Scientist: The target is the head-tail joining protein: MLTPPMLSTHFVKNEVIRRPRKRLVRGRPVQDPPEIYIVEGSFQPVLKSTDTMQLPEGERTKKALKVYTRNHTTLREANEAEDGWDADQFWWKGELYEVVKTASYDMRVLDHVKAMCVRVEGT

The starting nanobody, numbered sequentially along its chain, is: EVQLVESGGGLVQPGGSLTLSCAASGFTLSIYLIAWYRQAPGKKRELVAFIRDDGIARYMDSVKGRFTISRDNAKNSVYLQMNSLRAEDTAVYYCAAYREGPGLWSWGQGTLVTVSS

Modelled complex:
Amino acid sequence: MLTPPMLSTHFVKNEVIRRPRKRLVRGRPVQDPPEIYIVEGSFQPVLKSTDTMQLPEGERTKKALKVYTRNHTTLREANEAEDGWDADQFWWKGELYEVVKTASYDMRVLDHVKAMCVRVEGT
Amino acid sequence: EVQLVESGGGLVQPGGSLTLSCAASGFTLSIYLIAWYRQAPGKKRELVAFIRDDGIARYMDSVKGRFTISRDNAKNSVYLQMNSLRAEDTAVYYCAAYREGPGLWSWGQGTLVTVSS
């Protein structure tokens, strides 16, 4: 895909709850408070089956968003290492979403990160 | 010099109400997202609520419906109205300022809220 199908008129600022890398203090994991990271992104519902297939198999039945970010802002998926981090979360239209997969695009226009995000169940 | 100063903490009975203030000096608060965090003794600091520069507020589930965050840009301040207070709301409350891109810009020193009979 040379140019993602996003429209520039739909980039908006949104607040991301970023859970920082865990620290080991005296052998025990310590979770620092979540931070706010403000992204500029295009938040698009995943409605077509071809887009749904881009989600991991276990996530394909969930309400989902495809998100493109710009202006050097990005979404961050979980790192499952012992000293890793939980995925970014954000609200969209009153519902909480969590990042499940990210990919960078090589684009002439600007740095972009495409993220596939799913609604957190129970929200 | 850039400062956030929390105030309004105190002792309150369960079911009571309290209003916290976060006042900025040395910078204009109106272009920042302001977040409230709290830390109870022996617990990790946790996010409570935040308000965008355009006035849209978000609340963590533990306080939704009980707390209201608001901003008054003319007074360069943000407020946290806490209602229906419970013992588990006992904590030092901190405000933090965020702007696009880099992360945290500033922390306050905190104000203590004690909810006790």

Colleague: Every structure and outcome here is computed, not measured in an assay.

Scientist: Does the binder lose or gain affinity with Ala35Leu/Tyr98His?

Colleague: It is predicted to lose affinity, so the starting design remains the parent sequence. The binder's Tyr98, in CDR3, rests against target Glu35 and Ile36, while its Ala35, in CDR1, just grazes Ile36. Histidine may cover less of that surface and leucine may crowd it, but the variant has no reliable pose to confirm either.

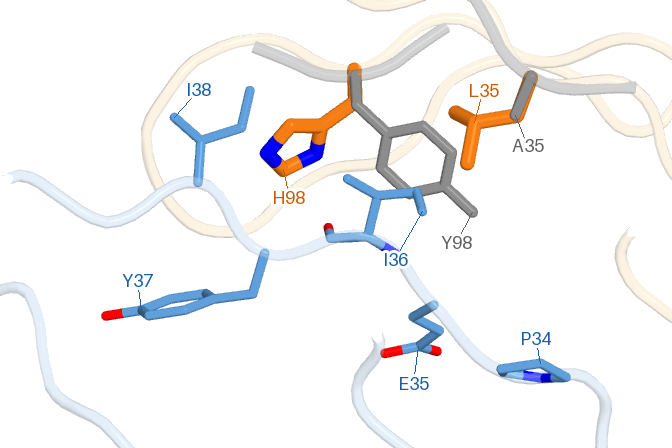
Ala35Leu/Tyr98His is laid onto the parent pose near target Glu35 and Ile36, with old side chains gray, new ones orange and target residues blue. The close-ups each come from a single predicted structure, whose polar contacts are dashed; the discussion ignores those that don't recur across predictions.

Scientist: Is Arg58Leu/Glu100Asn expected to keep, gain or lose binding?

Colleague: It is likely to lose binding, and is dropped. Binder Arg58, in CDR2, lies against target Trp91, and binder Glu100, in CDR3, touches target Ile38 and forms a salt bridge with Lys13. Both replacements are shorter and uncharged, but their placement is uncertain and neither can be singled out.

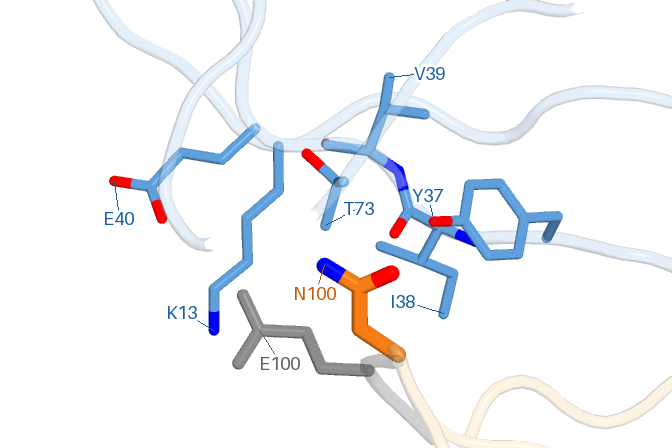
Glu100Asn is overlaid on the parent pose near target Lys13 and Ile38.

Scientist: What is the expected outcome of Leu33Tyr/Gly101Asp?

Colleague: Probably diminished binding, so the parent sequence stays. In the binder's CDR1, Leu33 contacts target Glu15 and Ile36, while CDR3's Gly101 brushes target Tyr37 and Ile38. Both mutations add bulk where room may be limited, though the new contacts are unresolved.

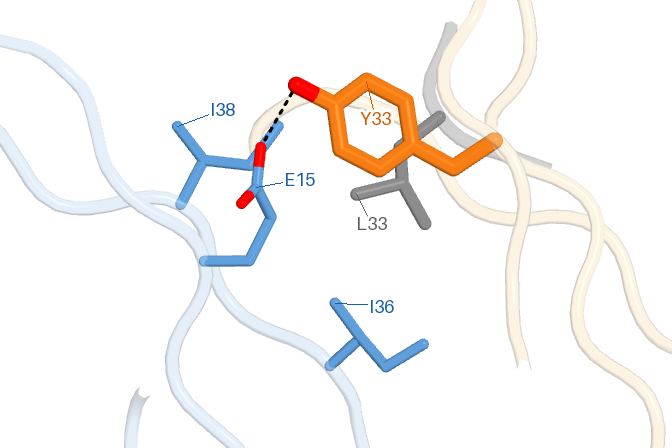
Leu33Tyr is shown with target Glu15, Ile36 and Ile38.

Scientist: How would you describe the impact of Ala35Leu/Phe50Tyr/Tyr98Val?

Colleague: Negative, most likely, and none is kept. Binder Phe50, in CDR2, covers target Glu15, Ile17 and Ile36, and a hydroxyl could be costly to bury beside those isoleucines. However, the binder also loses its ring at 98 and gains bulk at 35, and no dependable pose separates these effects.

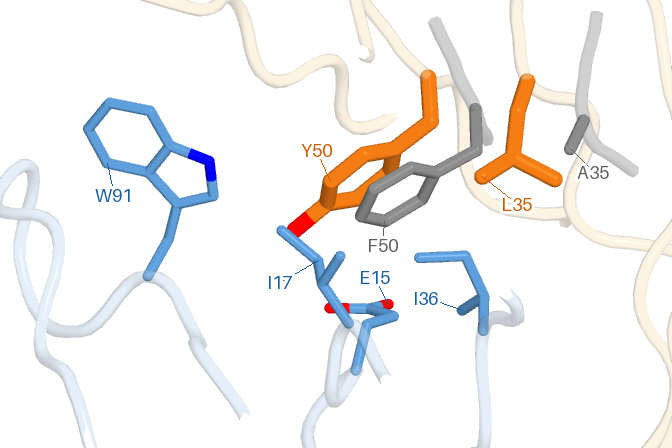
Ala35Leu/Phe50Tyr is shown with target Glu15, Ile17 and Ile36.

Scientist: Is the effect of Ile56Ser/Tyr98Gln/Gly103Ser on affinity positive, negative or null?

Colleague: Negative in the prediction, so these are dropped. Binder Ile56 has no lasting target contact, and Gly103 only skims target Ile36. That makes the loss of Tyr98's aromatic packing a suspect, though the change is not isolated and the variant cannot be placed confidently.

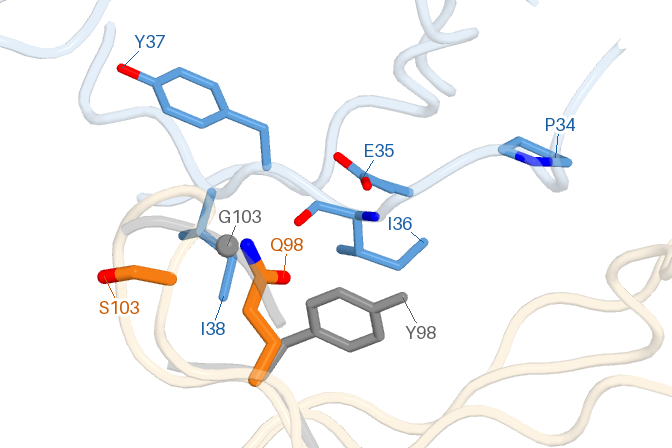
Tyr98Gln/Gly103Ser is laid onto the parent pose near target Glu35 and Ile36.

Scientist: Does Leu33Asp alone lose or gain affinity?

Colleague: It loses predicted affinity and is set aside. Leucine offers a nonpolar surface to target Ile36 and Glu15. Aspartate's position is uncertain, but it plausibly gives up that packing while bringing a negative charge near the glutamate.

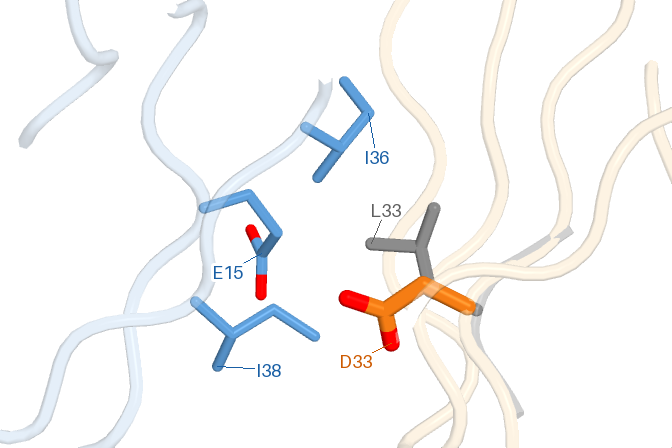
Leu33Asp is overlaid on the parent pose beside target Glu15 and Ile36.

Scientist: Should Arg52Tyr keep, gain or lose binding?

Colleague: It is expected to lose binding, so arginine stays. This CDR2 residue leans on target Glu15 and forms a salt bridge with it. The variant has no trustworthy pose, but a rigid, bulky ring may fit poorly against that carboxylate.

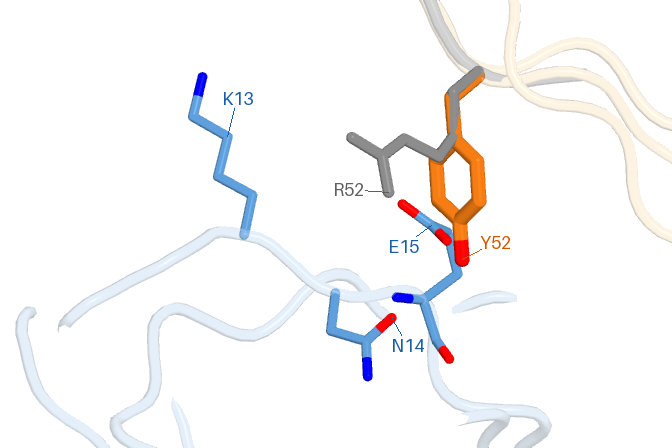
Arg52Tyr is laid onto the parent pose near target Lys13, Asn14 and Glu15.

Scientist: What outcome is expected for Arg58Ser?

Colleague: Diminished binding is predicted, and the parent sequence stands. Arginine's long chain and flat, charged tip suit an aromatic neighbour such as target Trp91. Serine is probably too short to reach it, although its contacts cannot be assigned.

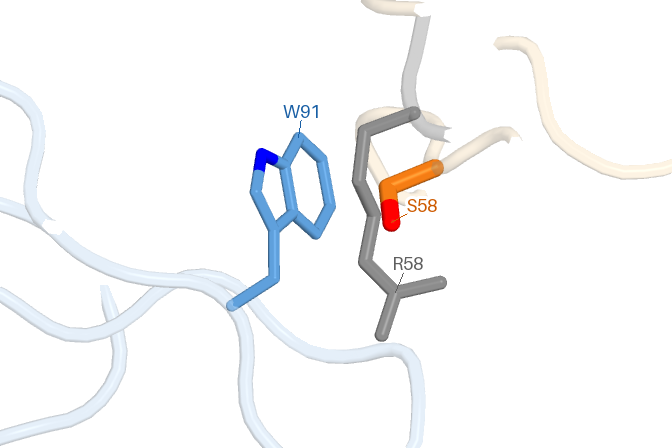
Arg58Ser is shown with target Trp91.

Scientist: What impact does Glu100Gln/Pro102Gly have on binding?

Colleague: A positive one in the prediction, and both mutations enter the parent sequence. Binder Gln100 gives up the salt bridge to target Lys13 and only grazes Ile38, while position 102 has no steady contact before or after. Elsewhere, binder Asp61 gains contact with target Thr123. These contacts do not readily explain the gain. Glycine may let CDR3 relax, but the credit cannot be divided.

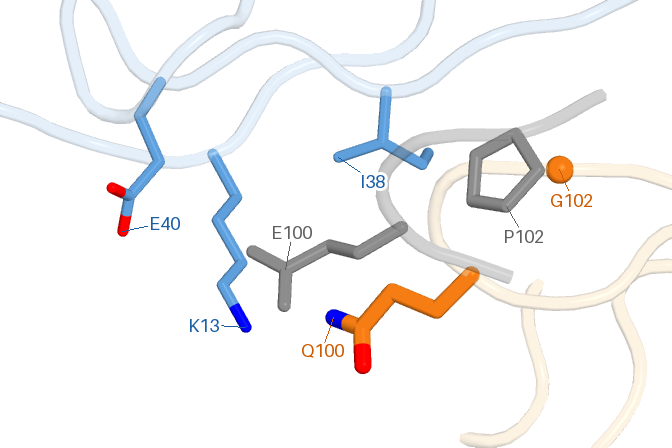
Glu100Gln/Pro102Gly is shown with target Lys13, Ile38 and Glu40.

Scientist: Is the effect of Tyr98Ile positive, negative or null?

Colleague: Negative for predicted affinity, so tyrosine is retained. Its ring lies along target Glu35 and Ile36, whereas the isoleucine variant finds no convincing pose. Hydrophobicity alone seems insufficient here, and tyrosine's shape or hydroxyl may matter.

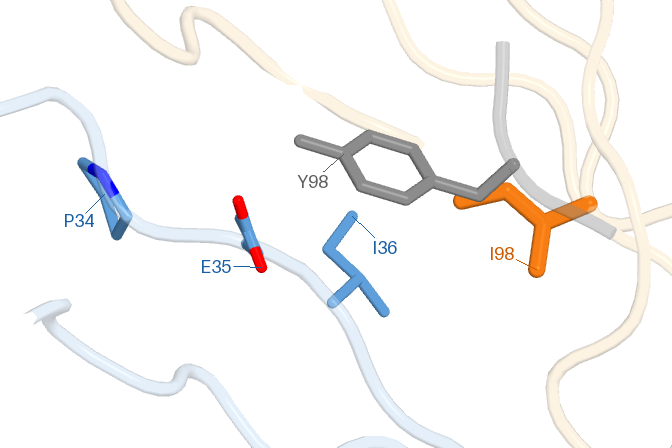
Tyr98Ile is shown with target Pro34, Glu35 and Ile36.

Scientist: Does Arg58Tyr lose or gain affinity against the parent sequence?

Colleague: It is predicted to lose a great deal, and is discarded. Arginine's contact with target Trp91 gives way to an uncertain arrangement. Since neither serine nor a ring substitutes, the site may favor arginine's combination of reach and positive charge.

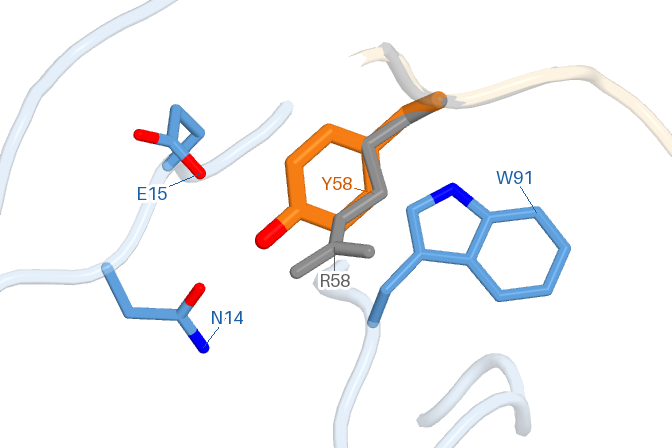
Arg58Tyr is overlaid on the parent pose near target Glu15 and Trp91.

Scientist: Is Leu33Phe/Phe50Ser/Tyr98Phe likely to keep, gain or lose binding?

Colleague: A large loss is expected, so nothing carries forward. All three original binder residues touch target Ile36, with Phe50 also reaching Glu15 and Tyr98 reaching Glu35. Adding bulk at 33 while removing a ring at 50 and a hydroxyl at 98 may disrupt that cluster, though the resulting geometry is unclear.

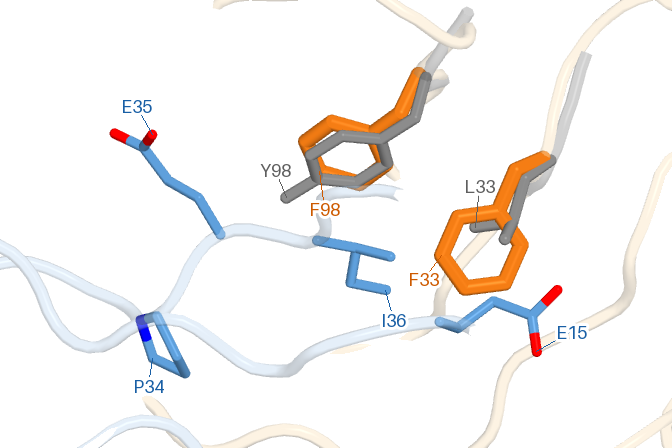
Leu33Phe/Tyr98Phe is laid onto the parent pose near target Glu15, Glu35 and Ile36.

Scientist: What is the expected outcome of Leu33Ser/Phe50Ser/Gly101Val?

Colleague: Probably diminished binding, leaving the parent sequence unchanged. Two small polar serines would strip hydrophobic cover from target Ile36, and valine could restrict CDR3 near target Tyr37 and Ile38. Without a reliable pose, both ideas remain inferences.

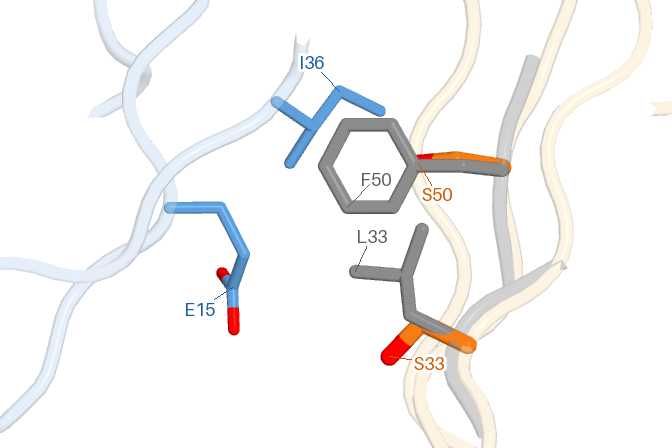
Leu33Ser/Phe50Ser is overlaid on the parent pose beside target Glu15 and Ile36.

Scientist: How would you describe the impact of Arg52Asn?

Colleague: Strongly positive in the prediction, and it joins the parent sequence. Asparagine still touches target Glu15, with a hydrogen bond replacing the salt bridge. Given that tyrosine fares worse than arginine, a compact hydrogen-bond donor seems to fit better than either large side chain, and positive charge appears unnecessary.

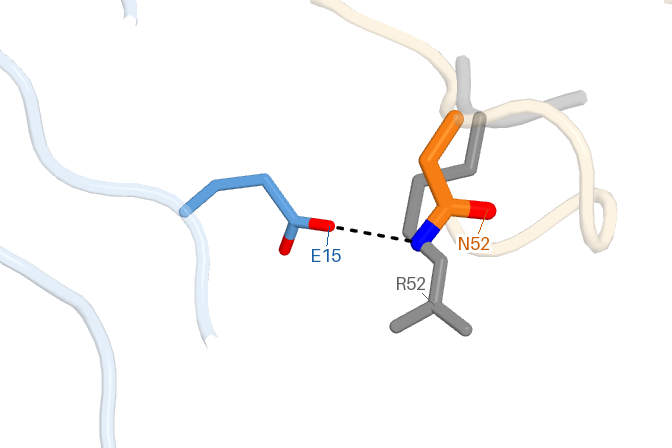
Arg52Asn is shown with target Glu15.

Scientist: Is Leu29Ser/Asp53Asn/Leu104Pro positive, negative or null for affinity?

Colleague: Positive, as computed, and all three are carried forward. These positions, one in each CDR, make no steady target contact before or after, but the pose shifts. Binder Tyr32 now meets target Lys13 and Glu15, hydrogen bonding to the latter. In the binder's framework, Tyr37 and Arg45 leave target Pro33, and Tyr37 loses its hydrogen bond to the backbone of target Pro34. The benefit looks indirect and cannot be assigned to one mutation.

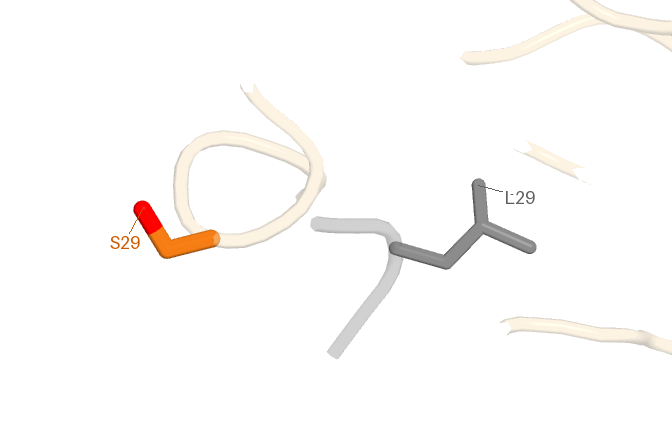
Leu29Ser is shown with the old binder laid onto the new pose and no target residue close enough to draw.

Scientist: Does Tyr32Ser/Trp105Phe lose or gain affinity?

Colleague: Predicted affinity falls sharply, so both are rejected. Binder Tyr32, in CDR1, spans target Lys13, Glu15 and Ile38 and hydrogen bonds to Glu15, while CDR3's Trp105 covers target Ile36. Neither smaller replacement holds a contact, presumably for lack of reach. As the pose shifts, binder Tyr98 picks up target Ile36, but binder Gln100 loses its backbone hydrogen bond to target Lys13.

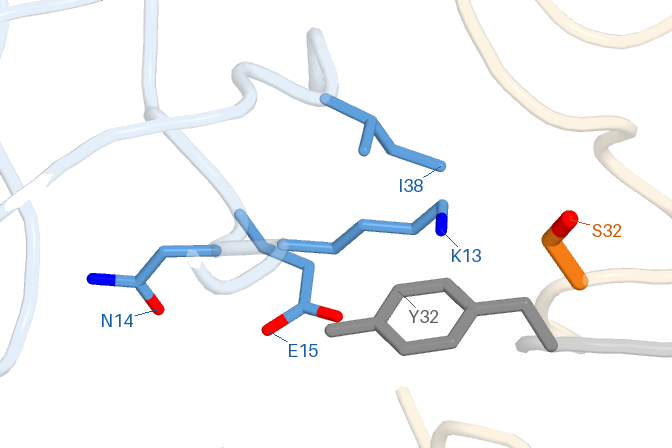
Tyr32Ser is shown with target Lys13, Glu15 and Ile38.

Scientist: Should Phe50Met/Asn52Tyr/Arg58Lys keep, gain or lose binding?

Colleague: It is expected to lose heavily, and is dropped. CDR2 gives up the ring against target Glu15, Ile17 and Ile36, the small amide bonded to Glu15, and the arginine beside Trp91. The new contacts are unknown. Tyrosine at 52 is unfavorable in the earlier step too, but any of the three could contribute.

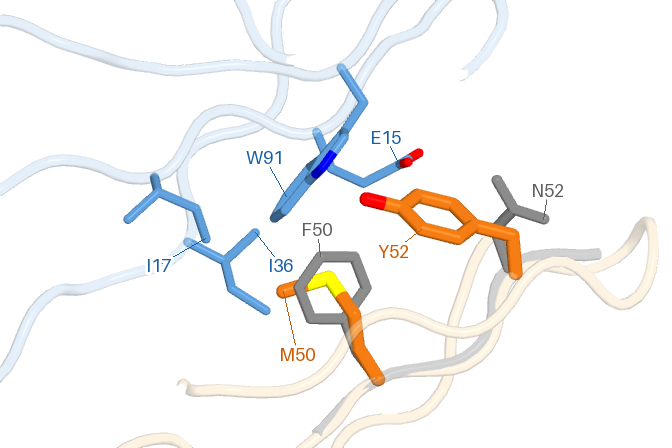
Phe50Met/Asn52Tyr is laid onto the parent pose near target Glu15, Ile17 and Ile36.

Scientist: What outcome is expected for Arg58Leu/Tyr98His?

Colleague: Greatly diminished binding is predicted, so the parent sequence holds. There, binder Arg58 meets target Trp91, and binder Tyr98 now rests on target Ile38. The variant has no settled pose, but shortening both side chains plausibly weakens two separate contact points.

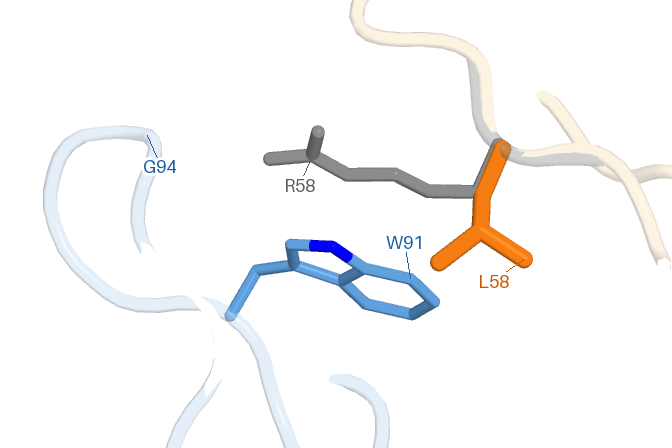
Arg58Leu is overlaid on the parent pose near target Trp91 and Gly94.

Scientist: What impact does Arg99Ser have?

Colleague: Negligible, most likely, and it is not adopted. In CDR3, Arg99 has no steady contact, and serine only brushes target Lys13. Binder Tyr32 gains a hydrogen bond to that lysine's backbone while binder Lys44 loses contact with target Pro33, changes that may offset each other.

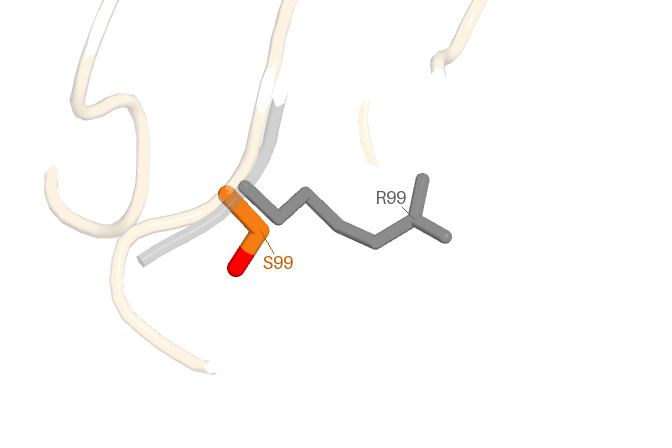
Arg99Ser is shown with no target residue close enough to draw.

Scientist: Which design is best overall?

Colleague: The one carrying Leu29Ser/Arg52Asn/Asp53Asn/Glu100Gln/Pro102Gly/Leu104Pro. It is predicted to bind far better than the start, with moderate confidence in its interface. Its sequence is: EVQLVESGGGLVQPGGSLTLSCAASGFTSSIYLIAWYRQAPGKKRELVAFINNDGIARYMDSVKGRFTISRDNAKNSVYLQMNSLRAEDTAVYYCAAYRQGGGPWSWGQGTLVTVSS

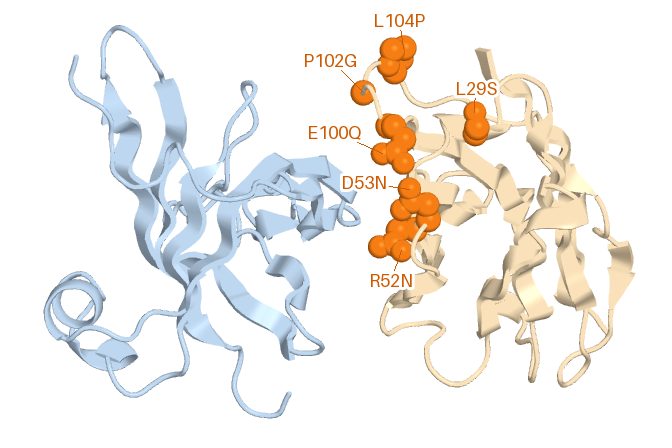
The final complex shows the target in pale blue and the binder in pale orange, with side chains that differ from the start as orange spheres.

Scientist: What does this target want from a binder?

Colleague: The predictions favor neutral hydrogen-bond donors around target Glu15, supplied by the binder's compact Asn52 and by Tyr32. Arg52Asn is the only gain traced to a single mutation. Target Lys13 pairs with the backbone of binder Gln100, so neither original salt bridge appears essential.

They also favor hydrophobic and aromatic cover over the target's strands. Binder Phe50 lies on target Ile17 and Ile36, binder Leu47 and Trp105 on Ile36, binder Tyr98 on Ile38, and binder Leu33 against Glu15. Beside target Trp91, arginine at binder position 58 outperforms both replacements tried alone. Framework Lys44 and Glu46 meet the target loop at Pro33, although Lys44 sits near the like charge of target Arg23.

On the binder, the predictions argue against aspartate at 33, tyrosine at 52, serine or tyrosine at 58, and isoleucine at 98. Replacing Tyr32, Phe50 or Trp105 also looks risky, though that evidence comes only from combined mutations. CDR positions without direct contacts are worth varying, since they may change how the contacting residues meet the target.